Client: Which surface of the target does this binder cover?

Consultant: The target is a HAD domain-containing protein from Burkholderiaceae. The binder, an 80-residue minibinder, lays its N-terminal loop along a target strand, while its helices cover a neighboring arginine-rich stretch and a largely hydrophobic patch beyond. Every structure and outcome here is a model's prediction, not a lab measurement.

Client: The target sequence is: MNMRNSRPLDPKAPTLYVGYTSVLHVGEGIVDEDGRVKLDSGREPFEMARLLVDTLRPYRRVQLVLTTAWIQTLGEAKTASMLPEELRDRVVGSIAKFPGRFNERRNGVARTGSIIRHASAHGIRDFLALGDDLYGVPIDMFPHFLHTPSETGLATPEVLESLERWLLLNASD

The starting binder, our first reference, is: SEERYLSESDDEIERRRARRRYADSDEDSEEAREFEGLLDENQKKREIYKKLYEELRRRGVDPYAPNFPSIAREILEQLQ

Co-folded model of the target and the binder:
């Protein structure tokens, strides 16, 4: 196995579905001709990623699944490589193999649909999804989805408190 | 020096798909209008969901409480 490969997915591990925009930074990505990524907000890419690193440090079992659409343009390897090493080492994959279905895209719920289908296909029951693009969540599934405000993302105190509560309940040990 | 745009939100991704799909054909103008109307309807739903999330946070509603579904439905009805 190449040491650049992702960590194997464990269906029993507590799992975070993690987006980039409005979770780890603010704004849409722009790639210049040199391959550098900047944000249309003028903010620093991944400025809030350290918050997630620190929050997850006690919880070694937590695995990450990437939900960012950047994978469609940059590929999974390059997209994951932009994360701090501590997060990159937790990545087990992405939702890329579960693209939005026609009816989901038509109804504006493709992100939520892709996450649910990925979790179901892999037998992942212990999960939490983070993002600002979480529409059409069935009410009985709200405990699995943590909406992040677009301007503050993970830096929002109530979001961090909810994430820490989820981790304590589901990822201890 | 061309910049490549990395669209992240489903709404922006779908708007860009629609622009490319219908940009070059008058024969598709009815389909373009229907799809644009669908995107506008989805945007209204997204604003209602944003207000729902904001209200749930403001009230400090526990998503694990047995009465959560009733509270969420009540708020949605008030927003519509």

Binder Leu6 pairs its backbone with target Gly29 and nestles among Val31, Val37, Trp70, Thr73 and Leu74. Does L6I make the binder stickier?

Consultant: No, it is predicted to be about equally sticky, so the reference stays. Isoleucine loses target Val37 but keeps the rest, suggesting that this hydrophobic pocket accepts either shape.

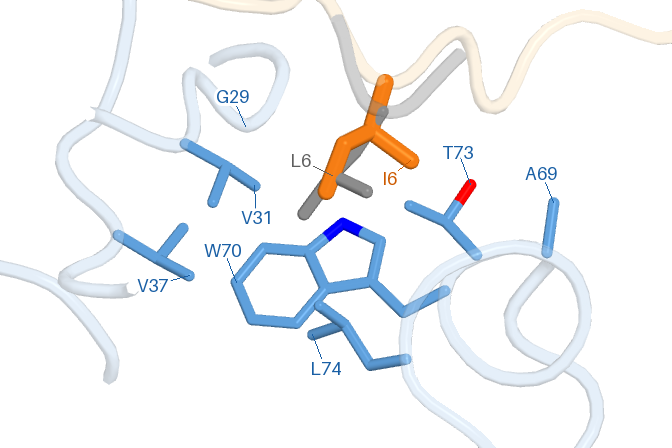
L6I near target Val31, Val37, Trp70 and Leu74, with the old side chain gray, the new one orange and target residues blue. These views use one predicted model apiece and draw its polar contacts as dashes; the text counts only contacts that most of the models share.

Client: Binder Glu8 lies against target Thr21 and Trp70 and hydrogen-bonds to Glu28, Thr68, Ala69 and Arg111. How does binding shift, if at all, with E8D?

Consultant: Predicted binding hardly shifts, and Glu8 stays. Aspartate adds a salt bridge to target Arg111, but binder Asp10 loses contacts with target Ala110 and Asp133, which may cancel the gain.

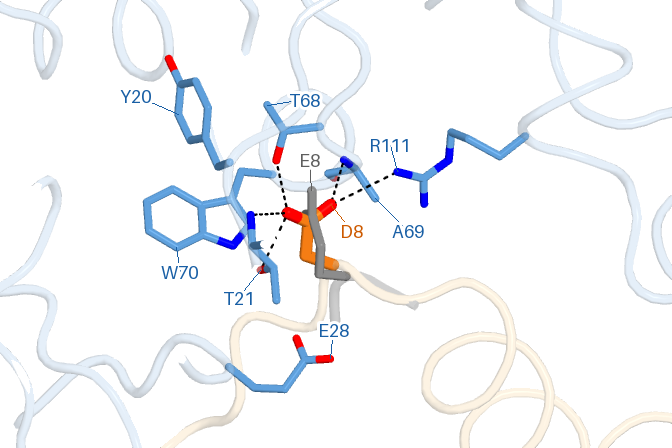
E8D with target Thr21, Glu28, Thr68, Trp70 and Arg111.

Client: Binder Glu3 touches target Ile30 and forms a salt bridge with Lys38. Could E3L give a tighter hold?

Consultant: No, the modelled hold stays similar, and the edit is not kept. Leucine rests against target Ile30 and Asp32, so the salt bridge appears dispensable.

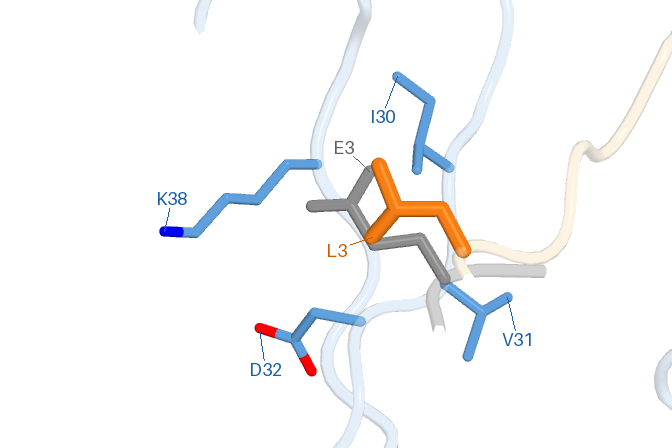
E3L beside target Ile30, Asp32 and Lys38.

Client: In the binder's third helix, Phe68 leans on target Phe142. Does the F68W variant bind less well than the reference?

Consultant: Yes, it is predicted to bind less well. Tryptophan still meets target Phe142, but binder Leu56 no longer does. The bigger ring may crowd this hydrophobic cluster, so Phe68 stays.

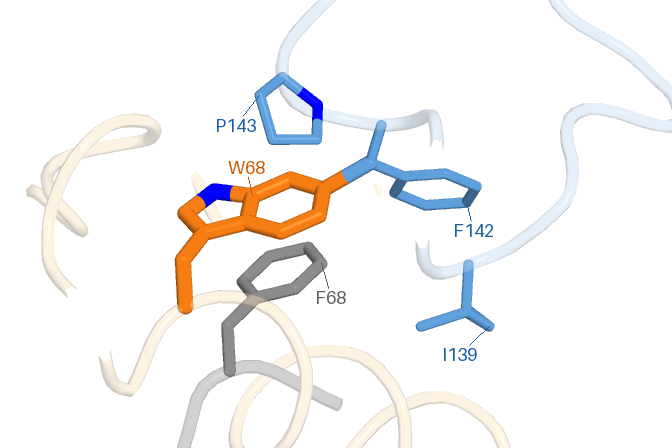
F68W near target Ile139, Phe142 and Pro143.

Client: In the first helix, binder Asp10 hydrogen-bonds to the backbone of target Ala110 and Arg111, forms a salt bridge with Arg111, and touches the like-charged Asp133. Does D10E make the binder stickier?

Consultant: Yes, it is predicted to be stickier, and becomes the reference. Glutamate gives up the salt bridge but lies against target Gly108 and Ala110, hydrogen-bonding to the backbone of Val109, Ala110 and Arg111. Its extra reach probably seats the carboxylate better against those backbone NH groups.

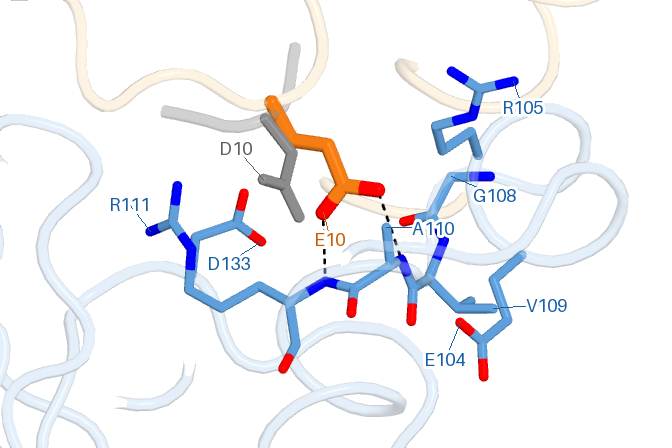
D10E with target Gly108, Val109, Ala110, Arg111 and Asp133.

Client: Binder Glu8 still sits by target Thr21, Thr68 and Trp70. In the second helix, binder Tyr53 contacts target Leu134, Phe142 and His147, hydrogen-bonding to Leu134's backbone. How does binding shift with E8R and Y53H together?

Consultant: It shifts upward in the prediction, and both edits enter the reference. Arg8 only grazes target Glu28, while His53 keeps the packing without the hydrogen bond. Binder Tyr5 now reaches target Glu28 and Asp40, and binder Ser7 bonds to Glu28. The loop may be settling better, but neither edit can be credited alone.

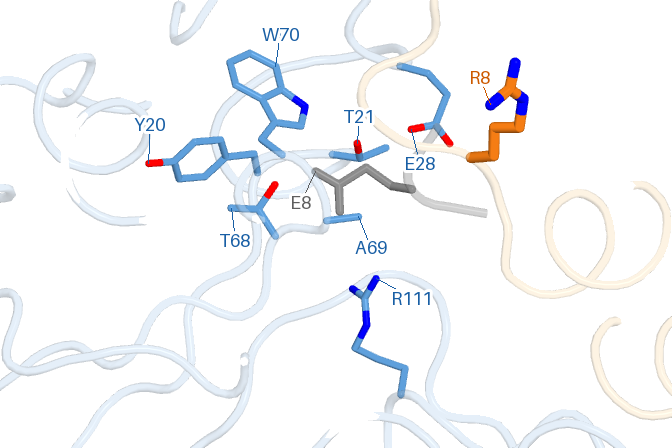
E8R with target Thr21, Glu28, Thr68, Trp70 and Arg111.

Client: Binder Pro69 just brushes target Ile139. Could P69A tighten the hold?

Consultant: No, the computed hold stays similar, and the reference is unchanged. Alanine skims target Ile139 and Asp140, so this peripheral position probably contributes little.

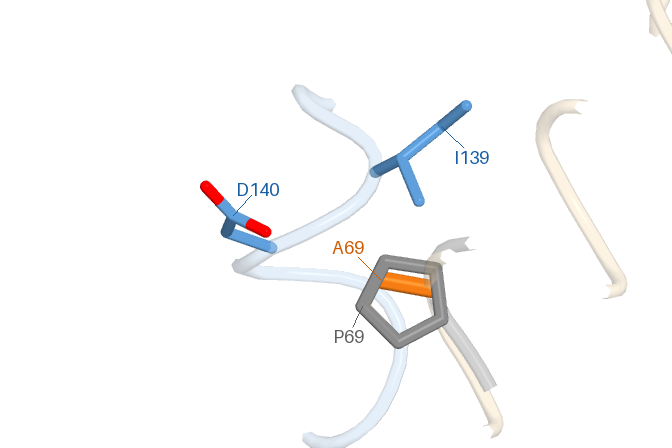
P69A near target Ile139 and Asp140.

Client: Next door, binder Ser70 makes no lasting contact with the target. Does the S70P variant bind less well?

Consultant: Yes, far less well by prediction, so it is dropped. Proline makes no lasting contact either, yet distant binder Tyr5 and Ser7 lose contacts. Lacking a backbone NH, proline may distort the third helix and disturb how the binder sits.

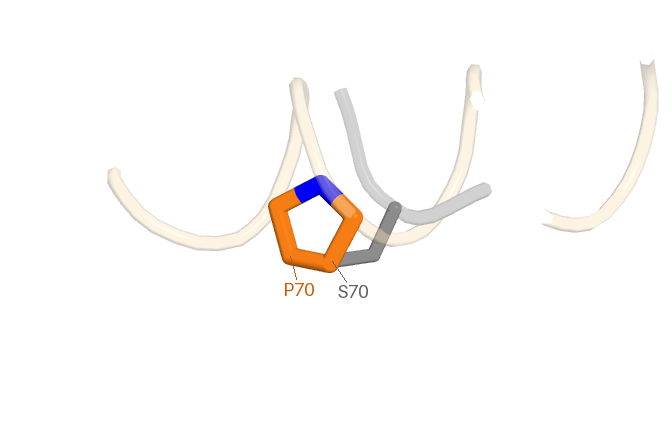
S70P, with no target residue close enough to draw.

Client: Binder Gln43, in the second helix, also stays clear of the target. Does Q43E make the binder stickier?

Consultant: No, it is predicted to be much less sticky, and Gln43 stays. Glutamate stays clear too, while binder Tyr5 and Ser7 lose contacts with target Glu28. The added charge might unsettle the binder, but the contacts don't explain so large a drop.

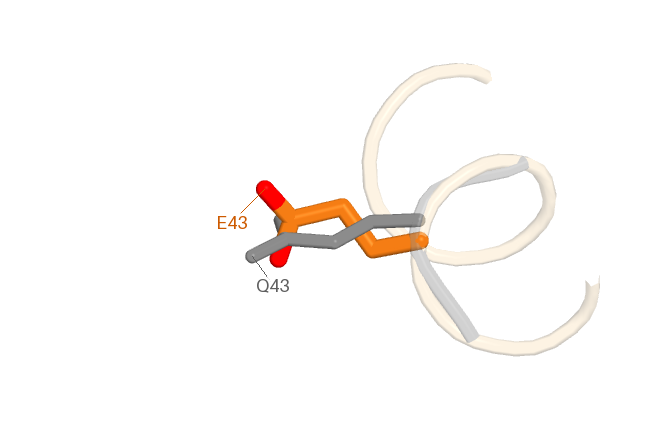
Q43E, with no target residue within drawing range.

Client: Binder Phe35 makes only glancing contact with target Arg106. How does binding shift with F35L?

Consultant: Predicted binding shifts sharply downward, so Phe35 stays. Leucine grazes the same arginine, but binder Glu10 loses its backbone bonds to target Val109 and Arg111. The ring may brace the binder's helices and so position Glu10.

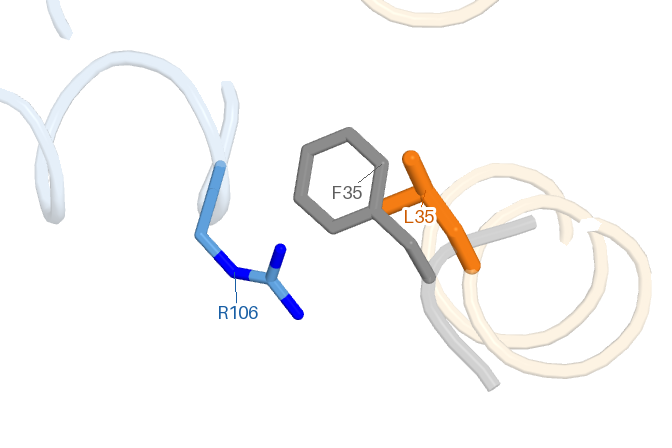
F35L beside target Arg106.

Client: Binder Tyr5 covers target Glu28, Ile30 and Asp40, hydrogen-bonding to Asp40, and binder Arg73 rests on target Ile139. Could Y5M with R73K give a tighter hold?

Consultant: No, the modelled hold is far looser, and neither is kept. Lys73 still meets target Ile139, but Met5 retains only Ile30, and binder Ser7 loses hydrogen bonds. Losing tyrosine's ring and hydroxyl is a plausible cause, though the pairing leaves that open.

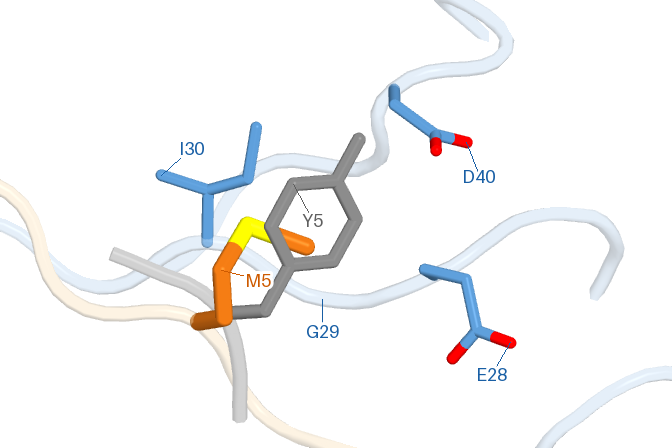
Y5M with target Glu28, Gly29, Ile30 and Asp40.

Client: Binder Arg4 pairs backbones with target Val31, and binder His53 sits against target Leu134, Phe142 and His147. Does the variant with R4I and H53F bind less well?

Consultant: No, it is expected to bind about as well, and the reference stands. Both new residues keep those contacts. Backbone pairing presumably needs no particular side chain at position 4, and position 53 seems to accept different rings.

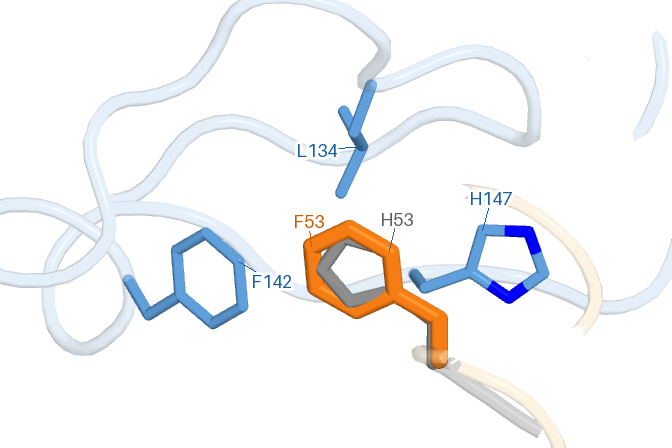
H53F among target Leu134, Phe142 and His147.

Client: Binder Lys45 lies against target Tyr135. Does K45M make the binder stickier?

Consultant: No, it is predicted to be less sticky, so Lys45 stays. Methionine keeps that contact, while binder Tyr5 and Ser7 lose some of theirs. Lysine's charge may suit the aromatic ring or the nearby acidic surface, but the contacts don't settle it.

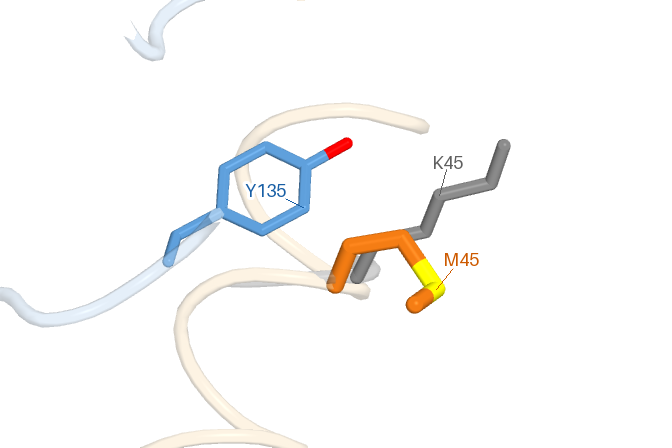
K45M beside target Tyr135.

Client: Binder Ser7 hydrogen-bonds to target Glu28, Trp70 and the backbone of Gly29, whereas binder Leu39 has no stable target contact. How does binding shift with S7P and L39V?

Consultant: It shifts downward in the model, and both are dropped. Pro7 touches target Ala69 but loses serine's bonds, and Val39 remains out of contact. Binder Arg8 gains salt bridges to target Glu28 and Asp132, while binder Glu10 slips off Gly108 and Val109. Lost hydrogen bonds may be responsible, through either edit.

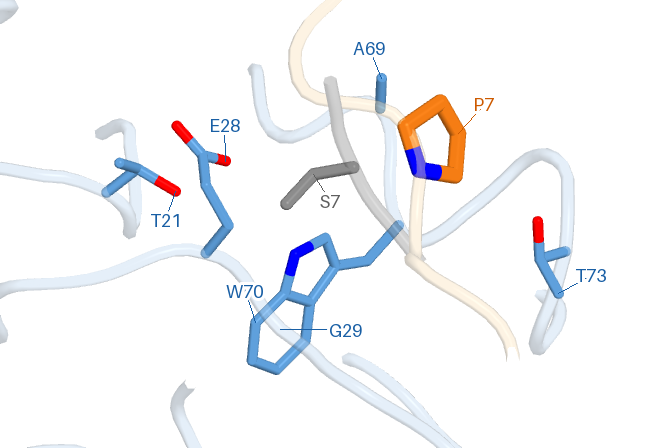
S7P near target Glu28, Gly29, Ala69 and Trp70.

Client: Binder Arg4 has its backbone bond to target Val31, and binder Arg8 scarcely reaches target Glu28. Could R4I with R8E tighten the hold?

Consultant: No, the predicted hold stays similar, leaving the reference as it is. Ile4 keeps the bond and adds packing against target Val31. Glu8 regains target Thr21, Thr68, Trp70 and Arg111, but binder Tyr5 loses target Asp40, and binder Ser7 loses target Glu28 and Gly29. The loop seems to trade one arrangement for a comparable one.

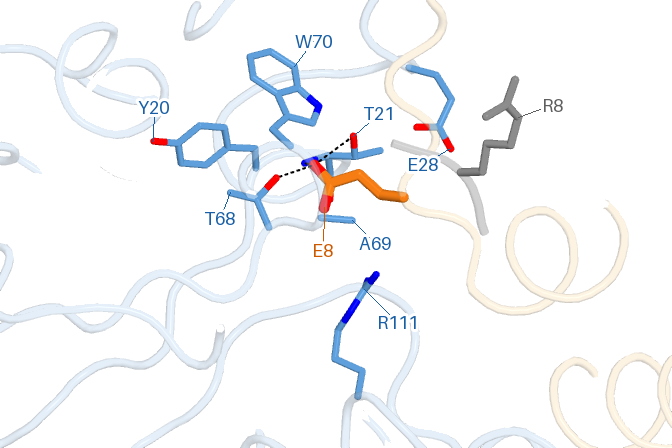
R8E with target Thr21, Glu28, Thr68, Trp70 and Arg111.

Client: Binder Arg57 hydrogen-bonds to the side chain and backbone of target His147 and lies against Pro149 and Glu158. Does the R57K variant bind less well?

Consultant: Yes, predicted binding is far weaker, so Arg57 stays. Lysine keeps the charge but holds no lasting contact. The site probably needs arginine's reach and its flat, hydrogen-bonding guanidinium group.

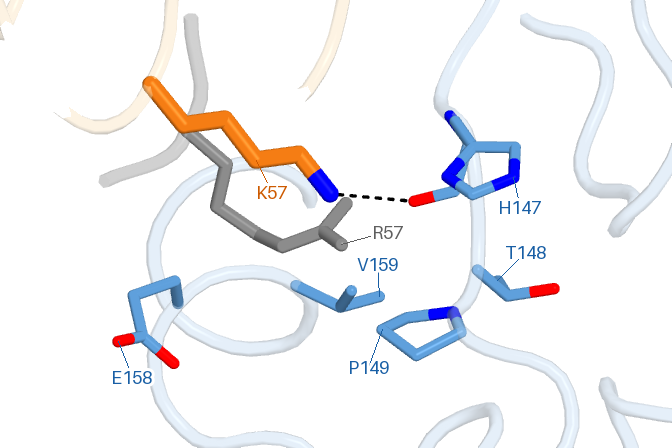
R57K with target His147, Pro149 and Glu158.

Client: Binder Glu10 lies along target Gly108 to Ala110 and bonds to the backbone of Val109 to Arg111, close to the like-charged Asp133. Does E10I make the binder stickier?

Consultant: No, it is predicted to be far less sticky, and is dropped. The model cannot place this design reliably, so no new contacts can be described. Isoleucine's side chain cannot accept hydrogen bonds, which probably removes an anchor.

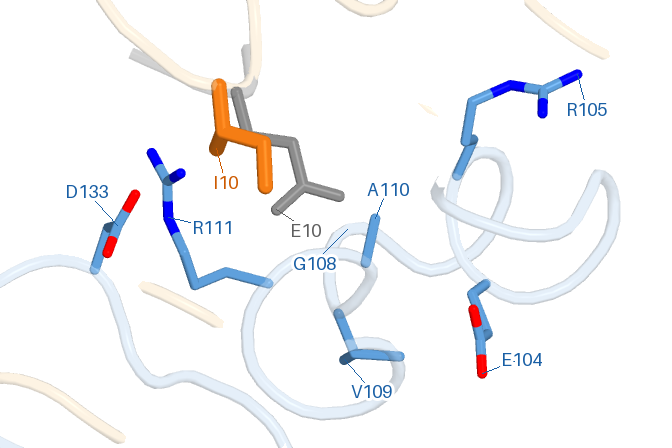
E10I with target Gly108, Val109, Ala110, Arg111 and Asp133.

Client: Which design is best overall?

Consultant: The one carrying E8R, D10E and Y53H. It is predicted to bind far better than the start, with a confidently modelled interface. Its sequence is: SEERYLSRSEDEIERRRARRRYADSDEDSEEAREFEGLLDENQKKREIYKKLHEELRRRGVDPYAPNFPSIAREILEQLQ

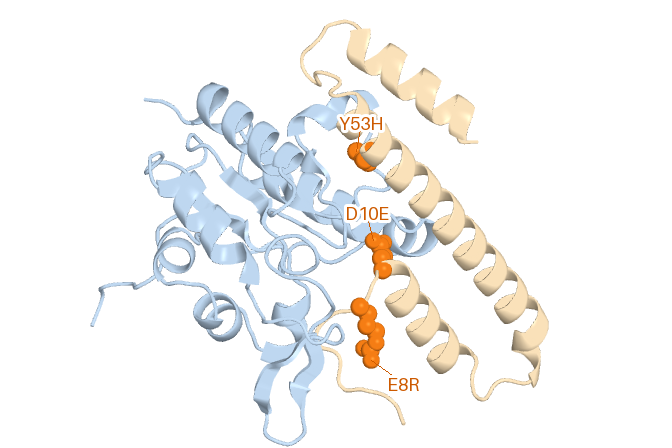
The final complex, with the target pale blue, the binder pale orange and side chains that differ from the start as orange spheres.

Client: What does this target want from a binder?

Consultant: The predictions favor a loop that pairs with target Gly29 and Val31, with leucine or isoleucine at binder position 6. Binder Tyr5 and Ser7 are worth keeping for their hydrogen bonds, though each was changed only alongside another edit. Binder positions 3, 4, 8 and 69 look more tolerant.

In the middle, they favor glutamate at binder position 10, reaching the backbone of target Val109 to Arg111, and binder Lys45 against target Tyr135. Further along, they favor binder Phe68 and a ring at position 53 around target Phe142, with binder Arg57 bonding to target His147.

They argue against a hydrophobic residue at binder position 10, methionine at 45, lysine at 57 and extra bulk at 68. They also disfavor leucine at 35, glutamate at 43 and proline at 70, positions that hardly meet the target but may keep the binder in shape.